Researcher: The target is a bacterial VOC domain-containing protein: MNGQVTYFELPSTDIDATQQFWGSLFGWKFNEGNFPGYSMIQGSEPMGGSPHDDATRHPRIYFAVDDIAAAVSRVRELGGTAEDPVTIPSGLFAHCKDDQGVEFSLSQQA
The starting binder is a nanobody, numbered sequentially along its chain: DVQLQESGGGLVQAGGSLRLSCAASGSILSALISGWWRQAPGKEREFVARINRSGNTYLADSVKGRFTISIDSAENTLALQMNRLKPEDTAVYYCFAFFMDIYWGQGTQVTVSS

Structure prediction before any mutation:
């Protein structure tokens, strides 16, 4: 199966404050991509992102899987919920919740 | 692959309204961010609006109060409601979705006549 953390999100309501805190703590840099409202985190391992204007107060975690279709089916069998996988050039991912509603996501490398 | 397709563009009189939709071949609800950019003739692309997974929206100053962005989870579409349209809103409107990589639609023409 796998289960290694491969990506994470740190939601932010004040991106300047977020950059100051995490930059001071770990030396991470927060760089906006091709659009407003999301920053990529450079310097962390694994790499992560920070959605802007997001009131969520917990990280979102992405776990690697070897076979996302099998993993999605297994999440559902265990009493969780899973969206159908989305195909992107770098692989696949699916947003999930465990059987208590804890949010997580699965990703499969191409 | 994720493919995006816009619809709802067209010709409208100034002061009128249009509603654009963007459908994804995957799930638009799965996008980390989705939204709209536009490009008027002879100009660079201009950001219009975006919505994140938490439902938080951000709109460009030029469209605040006139445009609304939303996700219709039942139809798996991203929508842009455009009210009180002005000739300056004339552009090709592109939806985008970010799934750790950015994906663009092919664009839909909106023309606002005075």
Where does it sit?

Modeller: Its CDR1 and CDR3 meet target residues including Y7, F35, Y38, Y62, I88, P89 and F93, while CDR2 faces a polar stretch around target D53. All structures and binding outcomes here are computed, not measured.

Researcher: Binder Y103, in CDR3, rests against target I88 and P89. Is the Y103I mutant a stronger binder?

Modeller: Yes, it is predicted to be stronger, and becomes the baseline. Isoleucine keeps only P89, but binder V2 gains target V86 and binder D101 hydrogen-bonds to target S90's backbone. The smaller side chain may let its neighbours settle.

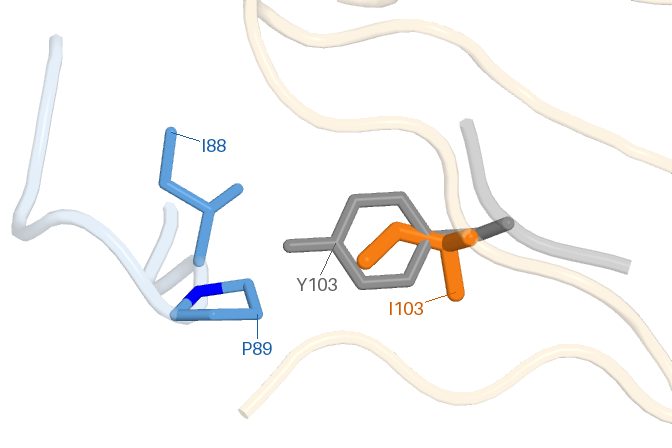
Y103I beside target I88 and P89, with the old side chain gray, the new one orange and target residues blue. The close-ups each come from a single predicted structure, whose polar contacts are dashed; the description keeps to bonds found in a majority of the models.

Researcher: In CDR2, S54 hydrogen-bonds to target D54; in CDR3, F99 touches target V86, I88 and F93. How do you rate S54T with F99H for affinity?

Modeller: Positive, by prediction, so both carry forward. The pose shifts, and T54 only grazes the target. H99 keeps I88 and F93 and hydrogen-bonds to target Y62. A polar ring plausibly suits that tyrosine's hydroxyl, though neither swap is isolated.

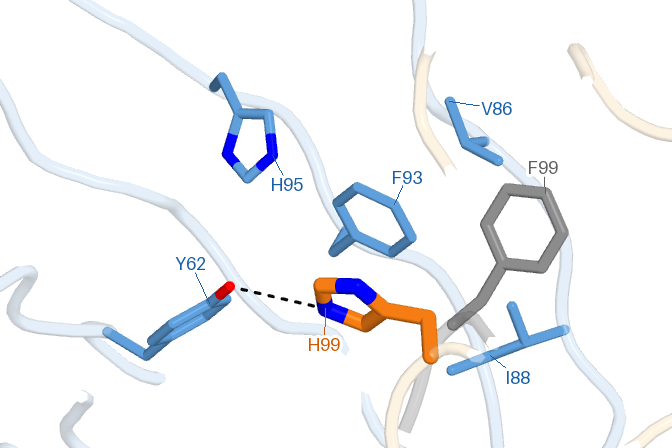
F99H among target Y62, V86, I88 and F93.

Researcher: CDR3's F98 lies against target F35 and Y38. Is F98I a gain, a loss or neutral?

Modeller: A large predicted loss. No reliable binding arrangement emerges, perhaps because branched isoleucine cannot replace a flat ring against these aromatics.

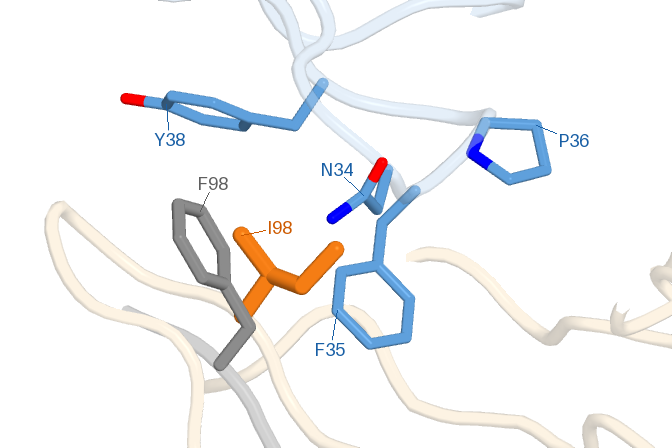
F98I near target F35 and Y38.

Researcher: I33, in CDR1, touches the same target pair. Does I33H bind more strongly?

Modeller: No, it is modelled as far weaker. Histidine keeps Y38 but loses F35, as do binder W37 and F47. A polar side chain probably disrupts this hydrophobic cluster.

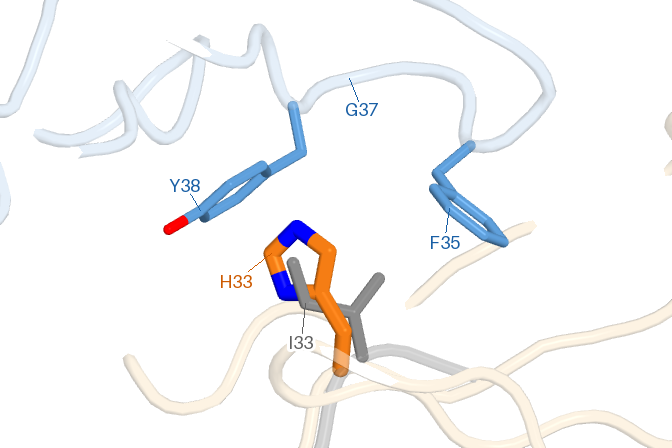
I33H beside target F35 and Y38.

Researcher: Binder I103 contacts target P89. How does I103F rate?

Modeller: Positive in the predictions, making it the baseline. Phenylalanine keeps P89, which binder V2 now reaches too, and CDR1 gains contacts with target V86 and F93, although binder D101 loses its bond to S90. Aromatic rings often stack well on proline, which may help.

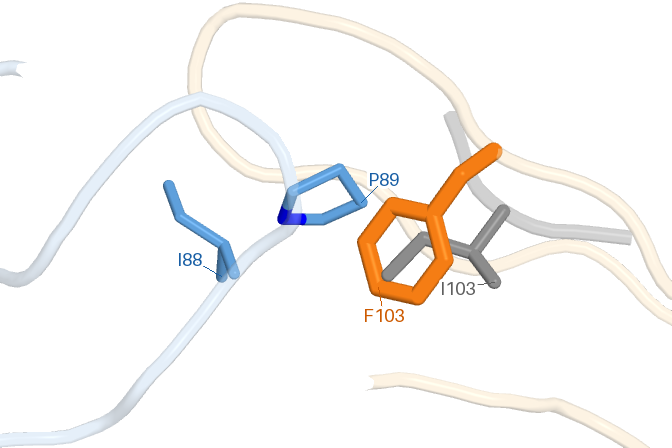
I103F near target I88 and P89.

Researcher: CDR1's G26 grazes target T87, and CDR3's D101 grazes target S90. What label do G26T and D101N get together?

Modeller: A large computed loss, with no dependable pose. Glycine may allow a backbone shape that threonine resists, but either swap could be responsible.

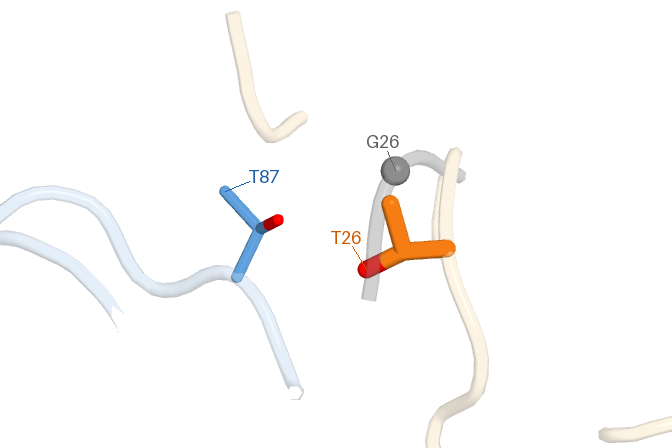
G26T near target T87, with the mutant laid onto the earlier design's pose.

Researcher: A31, in CDR1, sits against target V86 and F93. Is A31D stronger?

Modeller: No, it is predicted to be weaker. Aspartate keeps those contacts but brings negative charge to a hydrophobic spot close to target E83, which probably repels it.

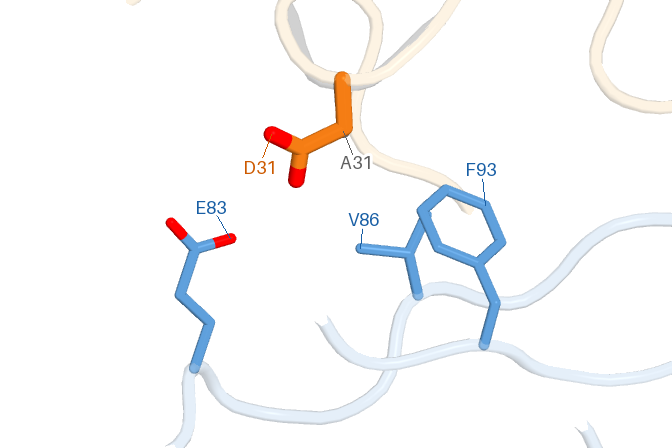
A31D near target E83, V86 and F93.

Researcher: Binder F103 rests on target P89. Is F103Y positive, negative or null?

Modeller: Strongly negative in the model, which cannot place the binder with confidence. The starting design has tyrosine here, so the hydroxyl may be a poor fit for the shifted pose in particular. The contacts don't settle it.

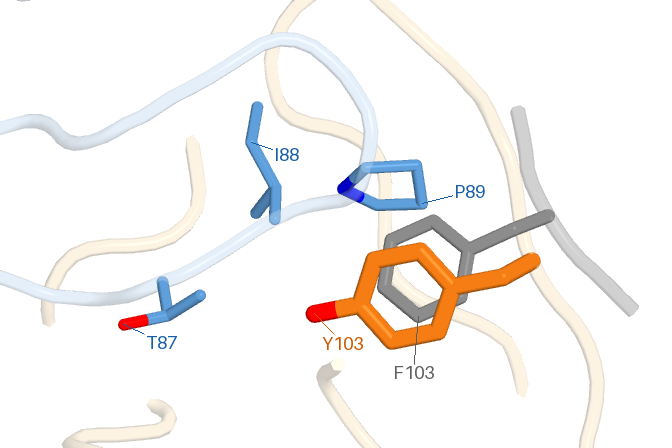
F103Y beside target T87, I88 and P89.

Researcher: In CDR3, F96 touches target F35, and H99 touches target Y62, I88 and F93. How would you label F96Y plus H99V?

Modeller: A large predicted loss, again without a trustworthy pose. One swap adds a hydroxyl to a hydrophobic cluster, and the other removes a ring that can hydrogen-bond. Either might do the damage.

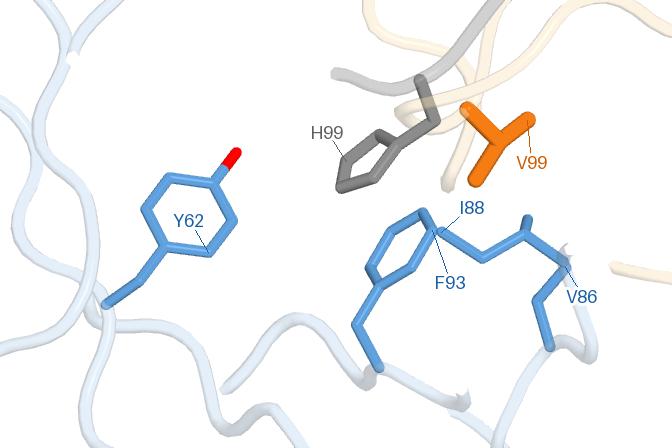
H99V among target Y62, V86, I88 and F93.

Researcher: CDR1's I28 contacts target V86, while binder D101 skims target S90. Is I28T with D101S stronger?

Modeller: Yes, it is expected to be stronger, and it becomes the baseline. T28 still touches V86 and S101 still skims S90, so the contacts don't explain it. Shedding a negative charge might help, but the swaps can't be separated.

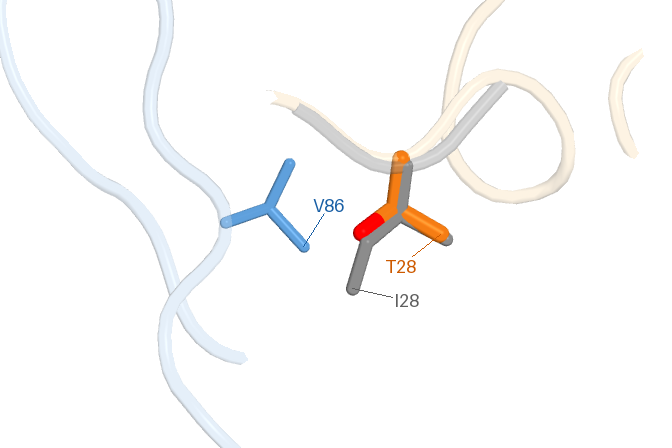
I28T beside target V86.

Researcher: CDR2's R53 forms a salt bridge with target E9, and CDR3's M100 lies against target Y7 and Y62. Your rating for R53D with M100P?

Modeller: Strongly negative by prediction, with no credible pose. Aspartate would put a like charge near E9, and proline shortens the side chain and constrains the loop. Both are plausible causes.

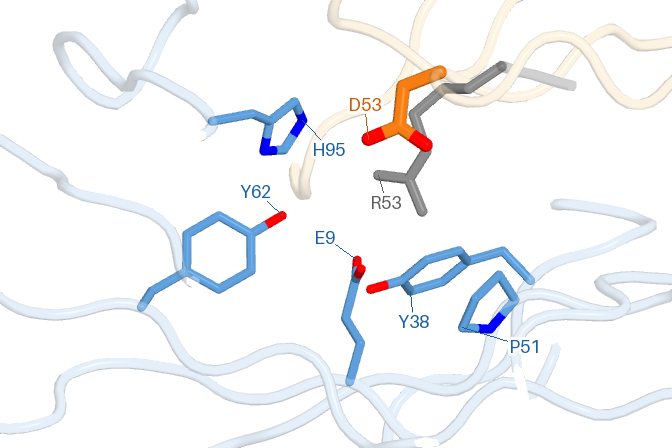
R53D near target E9, Y38 and Y62.

Researcher: Binder I33 touches target F35 and Y38, and binder F103 now touches target I88 and P89. Gain, loss or neutral for I33D with F103L?

Modeller: A modelled loss. Position 33 keeps only F35, and 103 only P89. Charge in the hydrophobic cluster and a missing ring could each contribute.

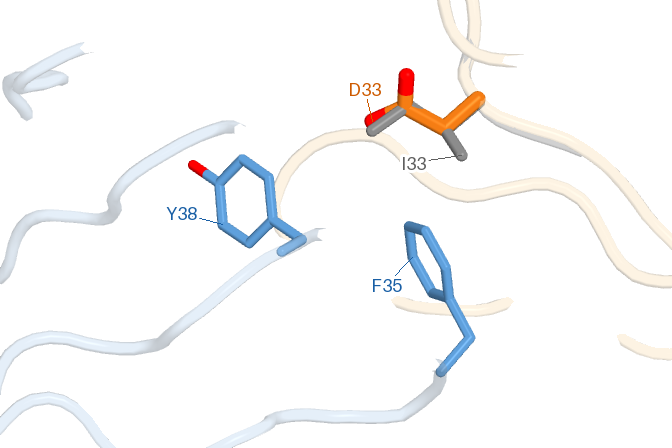
I33D beside target F35 and Y38.

Researcher: Binder A31 meets target V86 and F93. CDR2's R50 hydrogen-bonds to target P36's backbone and forms a salt bridge with target D53. Is A31L with R50T stronger?

Modeller: No, the prediction is weaker. Leucine keeps alanine's partners, while threonine trades the polar links for contact with target F35. Binder Y58 picks up a hydrogen bond to D53, which may not make up for the arginine, though leucine's bulk could also matter.

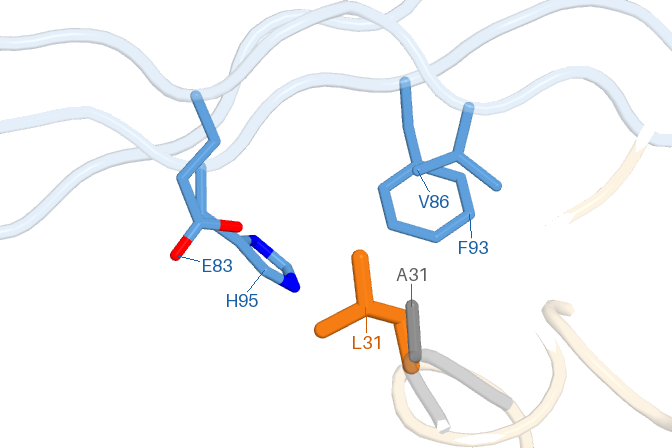
A31L near target E83, V86 and F93.

Researcher: CDR2's Y58 rests on target P36, and CDR3's I102 on target N34. How does Y58F with I102A rate?

Modeller: Strongly negative, as computed. F58 moves to target D53, A102 only brushes target F35, and binder W37 and F47 lose F35. The packing around that loop seems to loosen, through either swap or both.

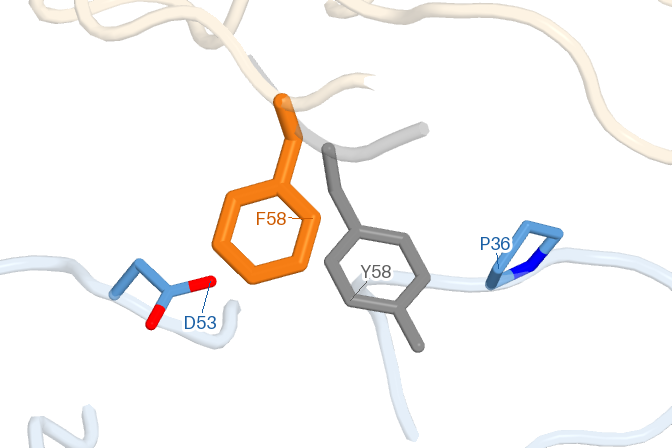
Y58F near target P36 and D53.

Researcher: L32, in CDR1, contacts target F93. What label does L32Y get?

Modeller: A large predicted loss. Tyrosine leaves F93 for target I88 and hydrogen-bonds to target T87's backbone, while binder V2 loses I88 and P89 and binder T28 loses V86. The larger ring appears to displace its neighbours, outweighing the new bond.

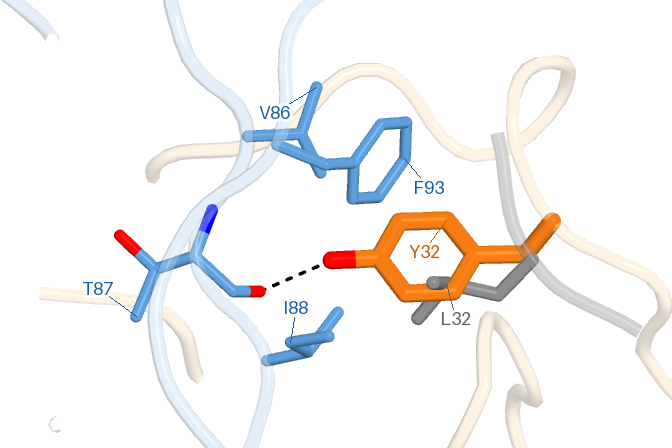
L32Y among target V86, T87, I88 and F93.

Researcher: Binder M100 lies against target Y7 and Y62. Is M100F stronger?

Modeller: No, it is predicted to bind about as well, so the baseline stays. Phenylalanine keeps both tyrosines and adds target I88 and S107, but binder H99 loses Y62 and binder F103 loses I88. The changes may cancel.

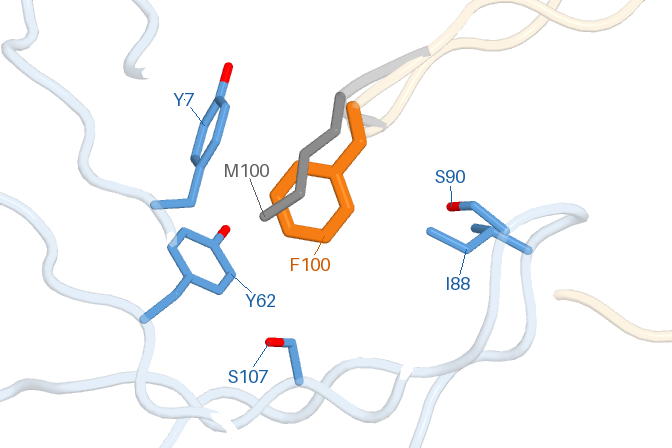
M100F among target Y7, Y62, I88 and S107.

Researcher: Which design comes out best overall?

Modeller: The one carrying I28T, S54T, F99H, D101S and Y103F relative to the start. It is predicted to bind far better than the starting nanobody, with a confidently modelled interface.

Its sequence is: DVQLQESGGGLVQAGGSLRLSCAASGSTLSALISGWWRQAPGKEREFVARINRTGNTYLADSVKGRFTISIDSAENTLALQMNRLKPEDTAVYYCFAFHMSIFWGQGTQVTVSS

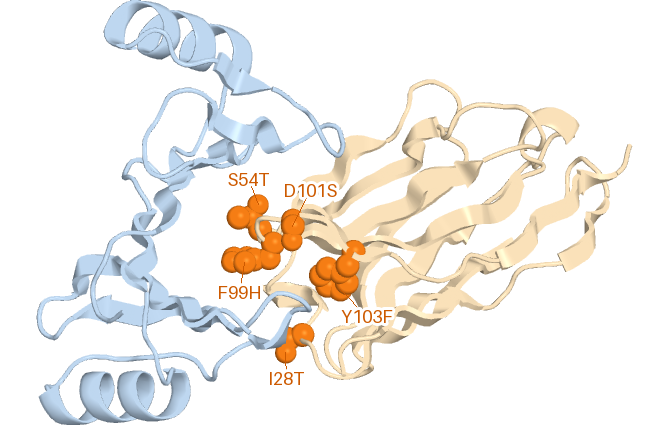
The final complex, with the target pale blue, the binder pale orange and side chains that differ from the start as orange spheres.

Researcher: What does this target want from a binder?

Modeller: The predictions favor hydrophobic cover for target F35 and Y38, especially isoleucine at binder 33 and phenylalanine at 98, with W37, F47 and F96 around F35. Against target V86 to P89 and F93, they favor alanine at binder 31, leucine at 32 and phenylalanine at 103. Binder 100 takes methionine or phenylalanine against target Y7 and Y62.

With less certainty, because these positions only change in paired swaps, they favor histidine at binder 99 beside target Y62, arginines at 50 and 53 facing target D53 and E9, and small polar residues at 28, 54 and 101.

They disfavor negative charge near target E83, polar side chains at binder 33, tyrosine at 32 and, in this pose, a hydroxyl on the ring at 103. A new contact appears to be worth little if it costs neighbouring residues theirs.